Researcher: A tryptophan on a strand sits among aromatic and aliphatic side chains at this site on leucyl/phenylalanyl-tRNA--protein transferase from the OM43 clade.

The target sequence is: MENKILLIKEPSDFNNINFANISEDGLVGISAELNIELILSSYKLGIFPWFNENEPILWWSPNPRQVLFIDKYKPSKSLLKEIKKNKFIFEINKNFSAVIHACKKVQRKQSGTWIDARIIDNYTRLHQIGHAHSFEIYNMEYSLVGGIYGILSKNVFFGESMFHLENNASKVCFYFLCKWLKEQEVKIIDAQVESEHISQWGGELISRDKFMDIILS

The starting nanobody is: QVQLQESGGGLVQAGGSLRLSCAASGSSILLIIAGWYRQAPGKQRELVAAISYFGDADYANSVKGRFTISRDNAANTVYLQMNSLKPEDTAVYYCNVGGYRSVRRLTDYWGQGTQVTVSS

The two are predicted to dock like this:
Amino acid sequence: MENKILLIKEPSDFNNINFANISEDGLVGISAELNIELILSSYKLGIFPWFNENEPILWWSPNPRQVLFIDKYKPSKSLLKEIKKNKFIFEINKNFSAVIHACKKVQRKQSGTWIDARIIDNYTRLHQIGHAHSFEIYNMEYSLVGGIYGILSKNVFFGESMFHLENNASKVCFYFLCKWLKEQEVKIIDAQVESEHISQWGGELISRDKFMDIILS
Amino acid sequence: QVQLQESGGGLVQAGGSLRLSCAASGSSILLIIAGWYRQAPGKQRELVAAISYFGDADYANSVKGRFTISRDNAANTVYLQMNSLKPEDTAVYYCNVGGYRSVRRLTDYWGQGTQVTVSS
């Protein structure tokens, strides 16, 4: 049971991953530098970068994986009542930079350092070429009070991070995200690892094998 | 789990040299970032040197030019070459390695420490 961590220098290096031999921690590779070509190639295989400041680039394929099936999403009655109040404005791709920086700020308050300059620079470039998307909630003063960003690839939305500054803003953002993704015929939201919010909203843990069957179908 | 075996400490005269070693064993783990800390009596533990998997090193100002950190990734071993030692380098030196138990669950592993004493 030897775990083999790959040195990833170029996109084709991801093809050398033996998914049967991925260690329990889910780490599959390491890179000295990050670029958009590596990121795009990784998502095609359900692999994503996650690393803190001062760390090299780390590539992950965890087991199990938390996903939300779009067809199974059922918003609560209380959320639907909140939405009917029309206190929030939903926008798509209006201000990606504001969303990712707000996510960084929330992460920093929780002592997280993974949304660093390398992440912001590369995901902003991915947004500029149409792969990364932001979903935004504004209050009636038109201040950004919630948001989600991620990568859209084929039938999967890879949810990267979210934030809220007012009660229910992220939950309302997620509702409109799911509605829009259903219209785009997206099958799942990938949350990568278990989170409390996604669990509460109907996310499920599935095996890596099942996840790979979905994304490669 | 991960076990760290430190060696190379001892007593040395000022101006002398020591080489510390830290070998990691146990469960398979990638030494993503590894380093050496030291703690003198009555002082806080301070970073001496750190090294990334790719060999990028960072040093405390008090040791720059005198200490060299290096690593052997095949042996899961990190070294600290300490030259031109001064009495103020006297401390317990601790190896520290970071490893992940799962995505986003970073765990620090610490050695038991090795005493370095520099006599004038």

How do they meet?

Modeller: Every structure and binding effect here is predicted by computation rather than measured. Numbering runs sequentially along each chain, with no antibody scheme. That tryptophan is target Trp60, which meets binder Tyr100 and Val103 from CDR3, while binder Arg104 lies against target Trp50 and Val193. From CDR1, Leu30 touches target Leu27, and Ile32 and Ile33 reach target Glu55. From CDR2, Tyr53 and Phe54 both rest on target Ile30.

Researcher: With that nanobody as the parent sequence, what does Tyr100→Leu do?

Modeller: It ranks worse. The tyrosine packs against target Trp50, Glu55, Leu58 and Trp60, and hydrogen-bonds to Asn52 and Glu55. The variant has no reliable pose, but leucine lacks both the ring and the hydroxyl, a likely reason.

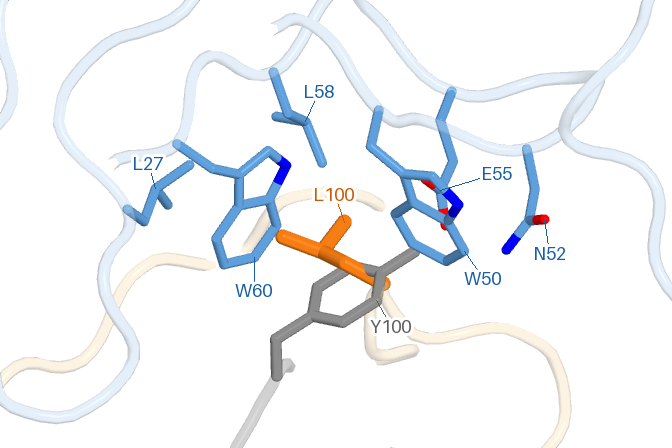
Tyr100→Leu overlaid on the parent pose, with the old side chain gray, the new one orange, and target residues, including Trp50, Glu55 and Trp60, blue. Throughout, dashed lines are the polar contacts of just the one model drawn; a bond that most other predictions lack is treated as absent in the text.

Researcher: What about Ser28→Tyr + Ile32→Thr?

Modeller: Computed binding goes down. Binder Ser28 only grazes target Asn3, whereas Ile32 lies against target Glu55, Pro56 and Leu58. Threonine offers less nonpolar surface, but the variant's placement is uncertain and neither mutation can be blamed alone.

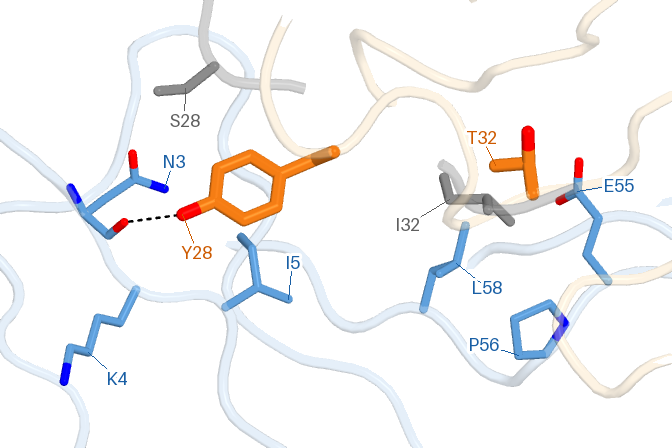
Ser28→Tyr + Ile32→Thr with target Asn3, Glu55, Pro56 and Leu58.

Researcher: And Phe54→Ile?

Modeller: The predicted effect is negative. The phenyl ring covers target Leu7, Ile30, Ser31, Ala32 and Pro56. No dependable pose emerges with isoleucine, and I infer that hydrophobicity alone cannot replace a broad, flat ring.

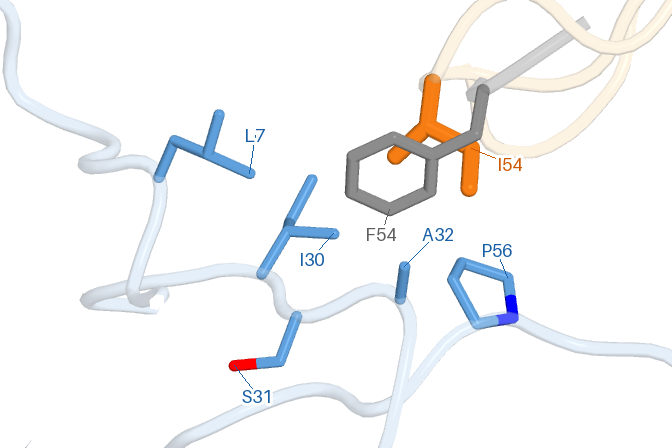
Phe54→Ile with target Leu7, Ile30, Ser31, Ala32 and Pro56.

Researcher: How does Ser28→Asn + Val103→Ile fare?

Modeller: It ranks better and becomes the parent sequence. Binder Ile103 keeps valine's contacts with target Phe48, Trp60 and Val193, and trades Pro62 for Trp50. Binder Asn28 brushes target Glu2, Ser23 and Asp25 instead of Asn3. Isoleucine's extra carbon may fill the aromatic patch better, though the credit belongs to the pair.

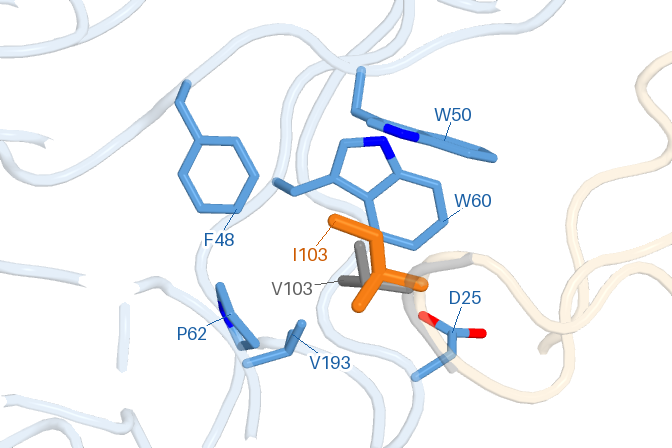
Val103→Ile with target Phe48, Trp50, Trp60, Pro62 and Val193.

Researcher: What happens with Phe54→Asn?

Modeller: Computed binding goes down sharply. The variant cannot be placed with confidence, but a short polar amide seems a poor cover for target Leu7, Ile30 and Pro56, where the ring sits.

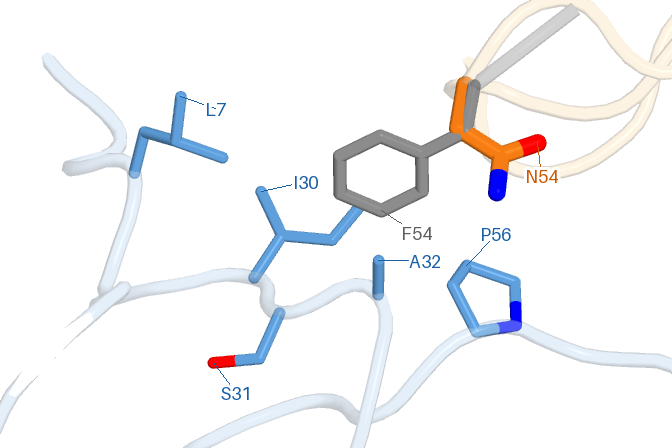
Phe54→Asn overlaid on the parent pose, with target Leu7, Ile30 and Pro56.

Researcher: And Phe54→Gln?

Modeller: That ranks far worse than the parent sequence, again without a trustworthy pose. Glutamine reaches further than asparagine, but presumably brings the same polar mismatch to the ring's largely nonpolar patch.

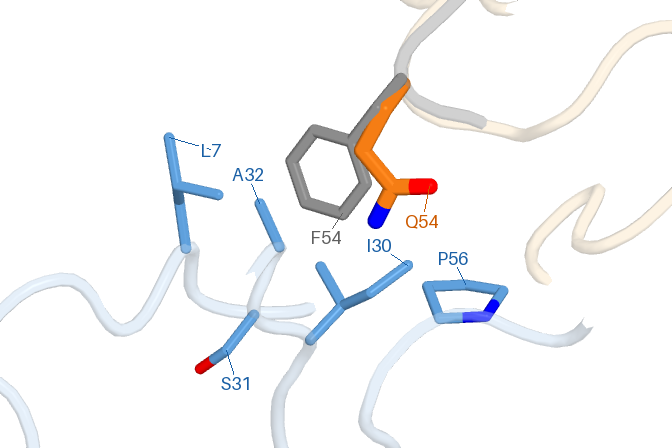
Phe54→Gln overlaid on the parent pose, with target Ile30, Ala32 and Pro56.

Researcher: What does Asn28→Thr do?

Modeller: Its predicted effect is negative. Asparagine's faint touches on target Glu2, Ser23 and Asp25 give way to no lasting contact. The amide may suit this polar edge, though such light contacts explain little.

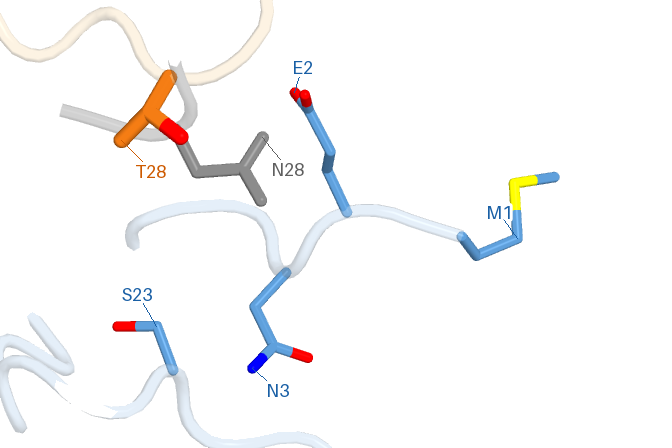
Asn28→Thr with target Met1, Glu2, Asn3 and Ser23.

Researcher: How about Asn28→Val + Arg104→Val?

Modeller: The variant ranks far worse, and its pose is unresolved. In the parent sequence, Arg104 stretches along target Trp50 and Val193, which a short valine may not reach. The light contacts of binder Asn28 are also at stake, so the cause cannot be isolated.

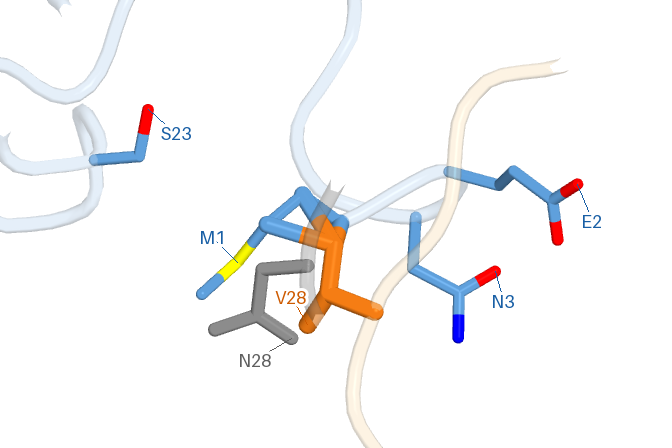
Asn28→Val with target Met1, Glu2, Asn3 and Ser23.

Researcher: What comes of Phe54→Tyr?

Modeller: Computed binding goes down. Tyrosine keeps target Pro56, which binder Tyr53 now touches too, but loses target Leu7, Ile30, Ser31 and Ala32. The patch may have no room or partner for the added hydroxyl.

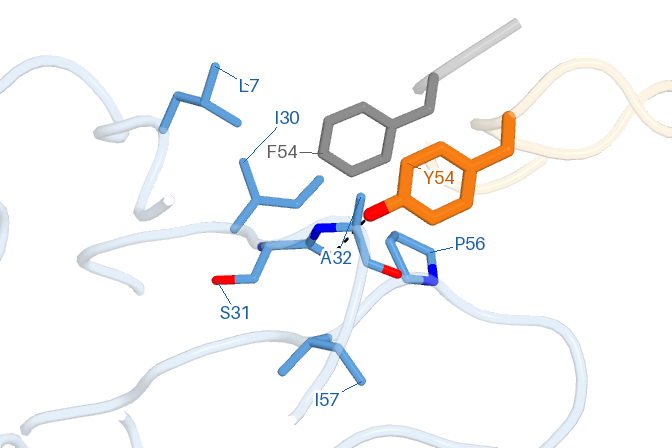
Phe54→Tyr with target Leu7, Ile30, Pro56 and Ile57.

Researcher: And Asn28→Leu + Ile32→Lys?

Modeller: The predicted effect is strongly negative. With no reliable pose, I can only suggest that lysine's charge fits badly where isoleucine meets target Pro56 and Leu58. Replacing binder Asn28 at the polar edge may also contribute.

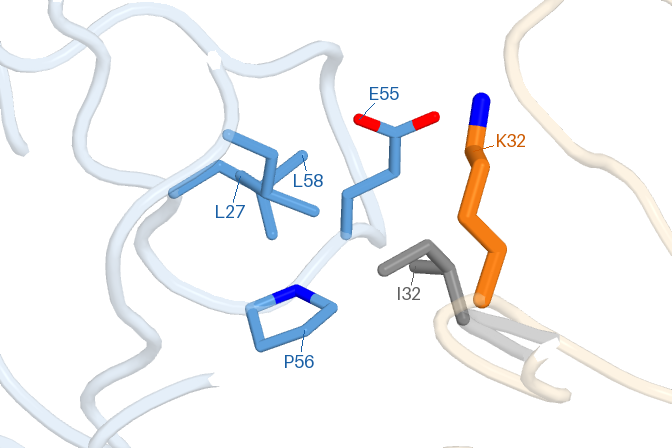
Ile32→Lys overlaid on the parent pose, with target Leu27, Glu55, Pro56 and Leu58.

Researcher: How does Ile103→Glu compare?

Modeller: It ranks worse. Isoleucine nestles among target Phe48, Trp50, Trp60 and Val193, while glutamate holds no steady contact, probably because burying a carboxylate is costly. The binder shifts: its Ile33 gains packing with target Asn54, its Leu30 leaves target Leu27, and its Tyr100 loses target Trp50 and the hydrogen bond to Glu55.

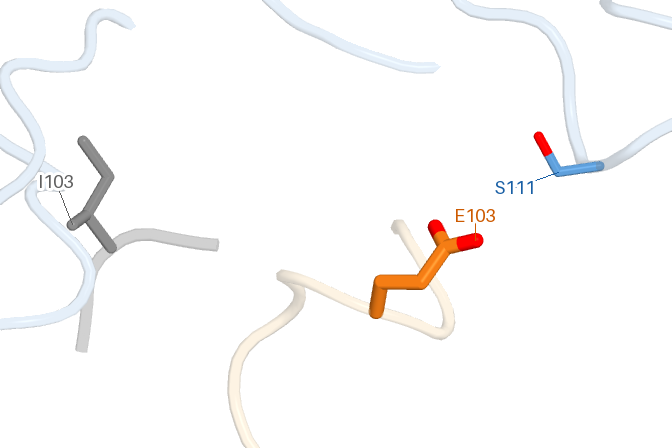
Ile103→Glu with target Ser111, the parent binder overlaid on the variant's pose.

Researcher: What about Tyr100→Trp + Ile103→Trp?

Modeller: Computed binding goes down. The pose moves, and binder Trp100 meets target Leu27 in place of all the tyrosine's partners. Binder Trp103 keeps target Val193 but exchanges the aromatic residues for Pro62 and Asp25, hydrogen-bonding to the latter's backbone. Binder Leu30 and Arg104 lose target Leu27 and Trp50, respectively. Together, the indoles may be too bulky for the original arrangement.

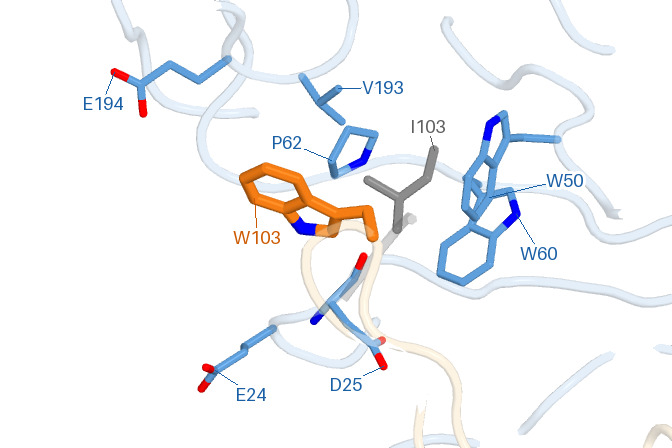
Ile103→Trp with target Asp25, Trp50, Trp60, Pro62 and Val193.

Researcher: And Ile33→Val + Leu106→Val?

Modeller: It ranks about the same, so the parent sequence stays. Binder position 33 goes from grazing target Asn54 to packing against Glu55. Binder position 106 loses its faint touch on target Glu55, and binder Leu30 loses target Leu27. These changes may cancel out or simply matter little.

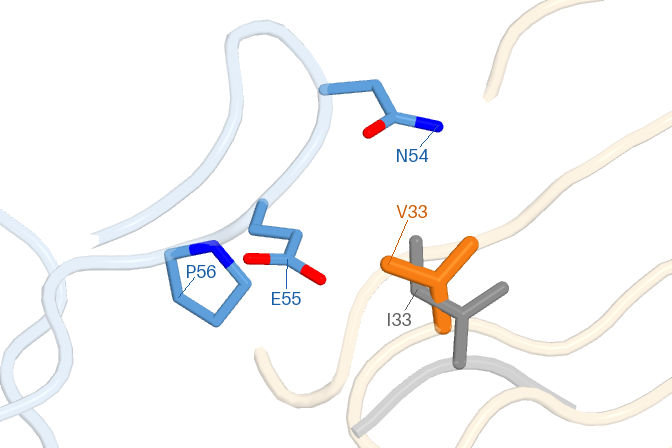
Ile33→Val with target Asn54, Glu55 and Pro56.

Researcher: What does Asp108→Glu do?

Modeller: Computed binding goes up, and the mutation joins the parent sequence. This CDR3 side chain gains a carbon and keeps its charge. Neither version touches the target consistently, so the contacts do not explain the gain.

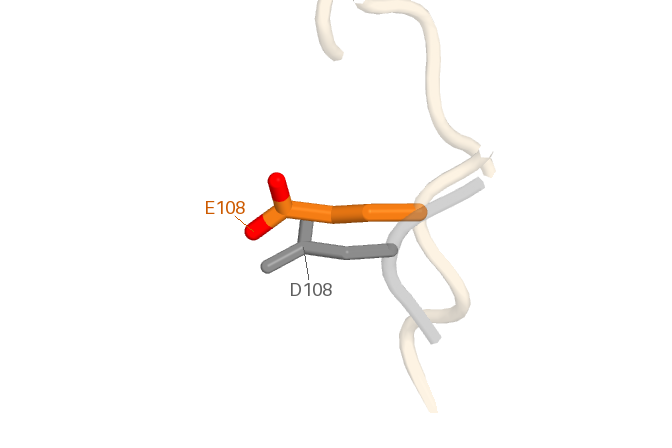
Asp108→Glu, with no target residue near enough to draw.

Researcher: How does Tyr100→Arg + Ser102→Asp fare?

Modeller: It ranks far worse. Arginine still lies against target Trp50, Leu58 and Trp60, and a salt bridge to Glu55 replaces the hydrogen bonds to Asn52 and Glu55. Binder Asp102, like serine, skims target Asp25 and Trp60, possibly bringing like charges together. Binder Leu30 also loses target Ile30, and binder Arg104 loses target Trp50. Either mutation could be responsible, but a new salt bridge clearly guarantees no gain.

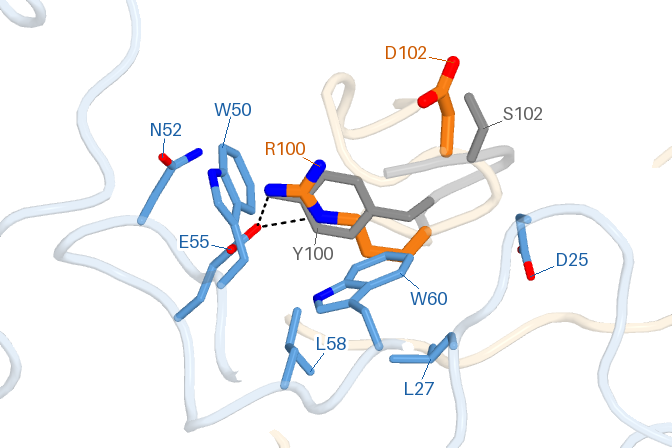
Tyr100→Arg + Ser102→Asp with target Asp25, Trp50, Asn52, Glu55 and Trp60.

Researcher: And Tyr100→Ile?

Modeller: The predicted effect is large and negative. Isoleucine gives up the tyrosine's packing and hydrogen bonds and merely brushes target Asp25, while binder Leu30 loses target Leu27 and Ile30. As with leucine, an aliphatic chain seems unable to serve this mixed aromatic and polar surface.

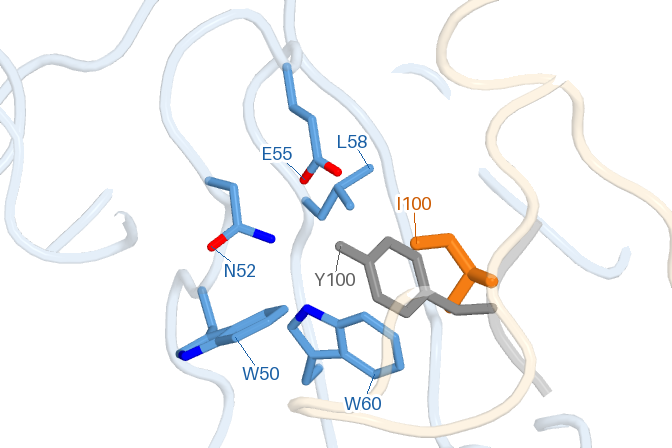
Tyr100→Ile with target Trp50, Asn52, Glu55, Leu58 and Trp60.

Researcher: What happens with Leu30→Asn + Ile103→Pro?

Modeller: Computed binding goes down steeply. Binder Asn30 keeps target Ile5 and Leu27 and adds a hydrogen bond to Asp25, but loses Ile30. Binder Pro103 keeps target Trp60 and Val193 but loses Phe48 and Trp50. Both mutations shed nonpolar contact, and proline may also constrain the loop, so their effects cannot be separated.

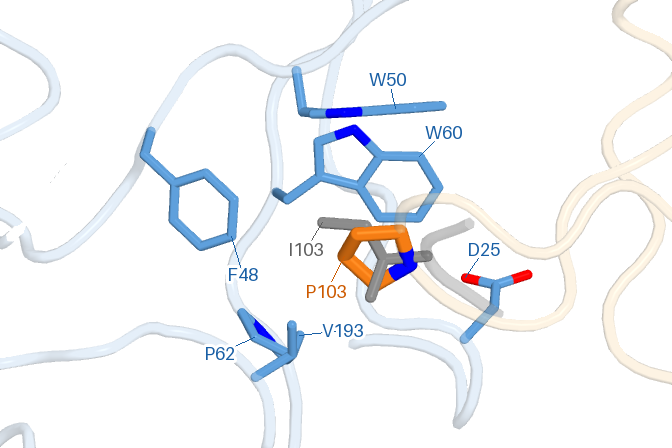
Ile103→Pro with target Phe48, Trp50, Trp60 and Val193.

Researcher: Which design comes out best overall?

Modeller: The one carrying Ser28→Asn + Val103→Ile + Asp108→Glu. It ranks far better than the start, and its interface is predicted with moderate confidence.

Its sequence is: QVQLQESGGGLVQAGGSLRLSCAASGSNILLIIAGWYRQAPGKQRELVAAISYFGDADYANSVKGRFTISRDNAANTVYLQMNSLKPEDTAVYYCNVGGYRSIRRLTEYWGQGTQVTVSS

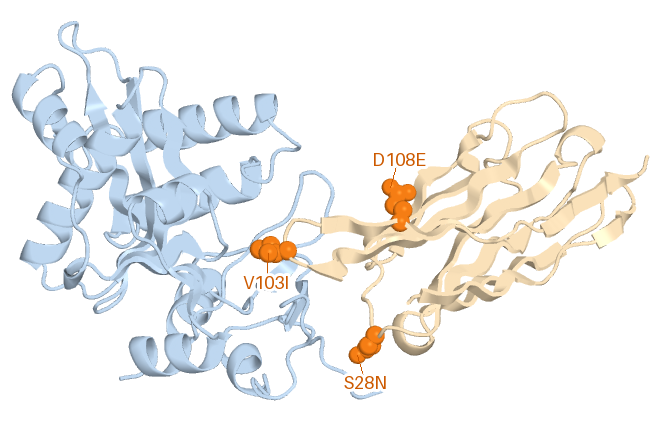
The whole final complex, with the target pale blue, the binder pale orange, and side chains that differ from the start as orange spheres.

Researcher: So what does this target want from a binder?

Modeller: The predictions favor closely fitted, mostly nonpolar side chains. At binder position 54 they prefer phenylalanine over the patch around target Ile30, where even tyrosine falls short. At binder position 100 they favor tyrosine, which combines packing against target Trp50 and Trp60 with hydrogen bonds to Asn52 and Glu55. At binder position 103, a medium aliphatic chain such as isoleucine suits target Phe48, Trp50, Trp60 and Val193.

Binder Leu30, Ile32, Tyr53 and Arg104 supply the surrounding packing, though no variant isolates their contributions. Asn28 and Glu108 are also favored in the binder, despite little or no contact. The predictions argue against amides at 54, charge at 103, aliphatic replacements for the rings at 54 and 100, and paired tryptophans at 100 and 103.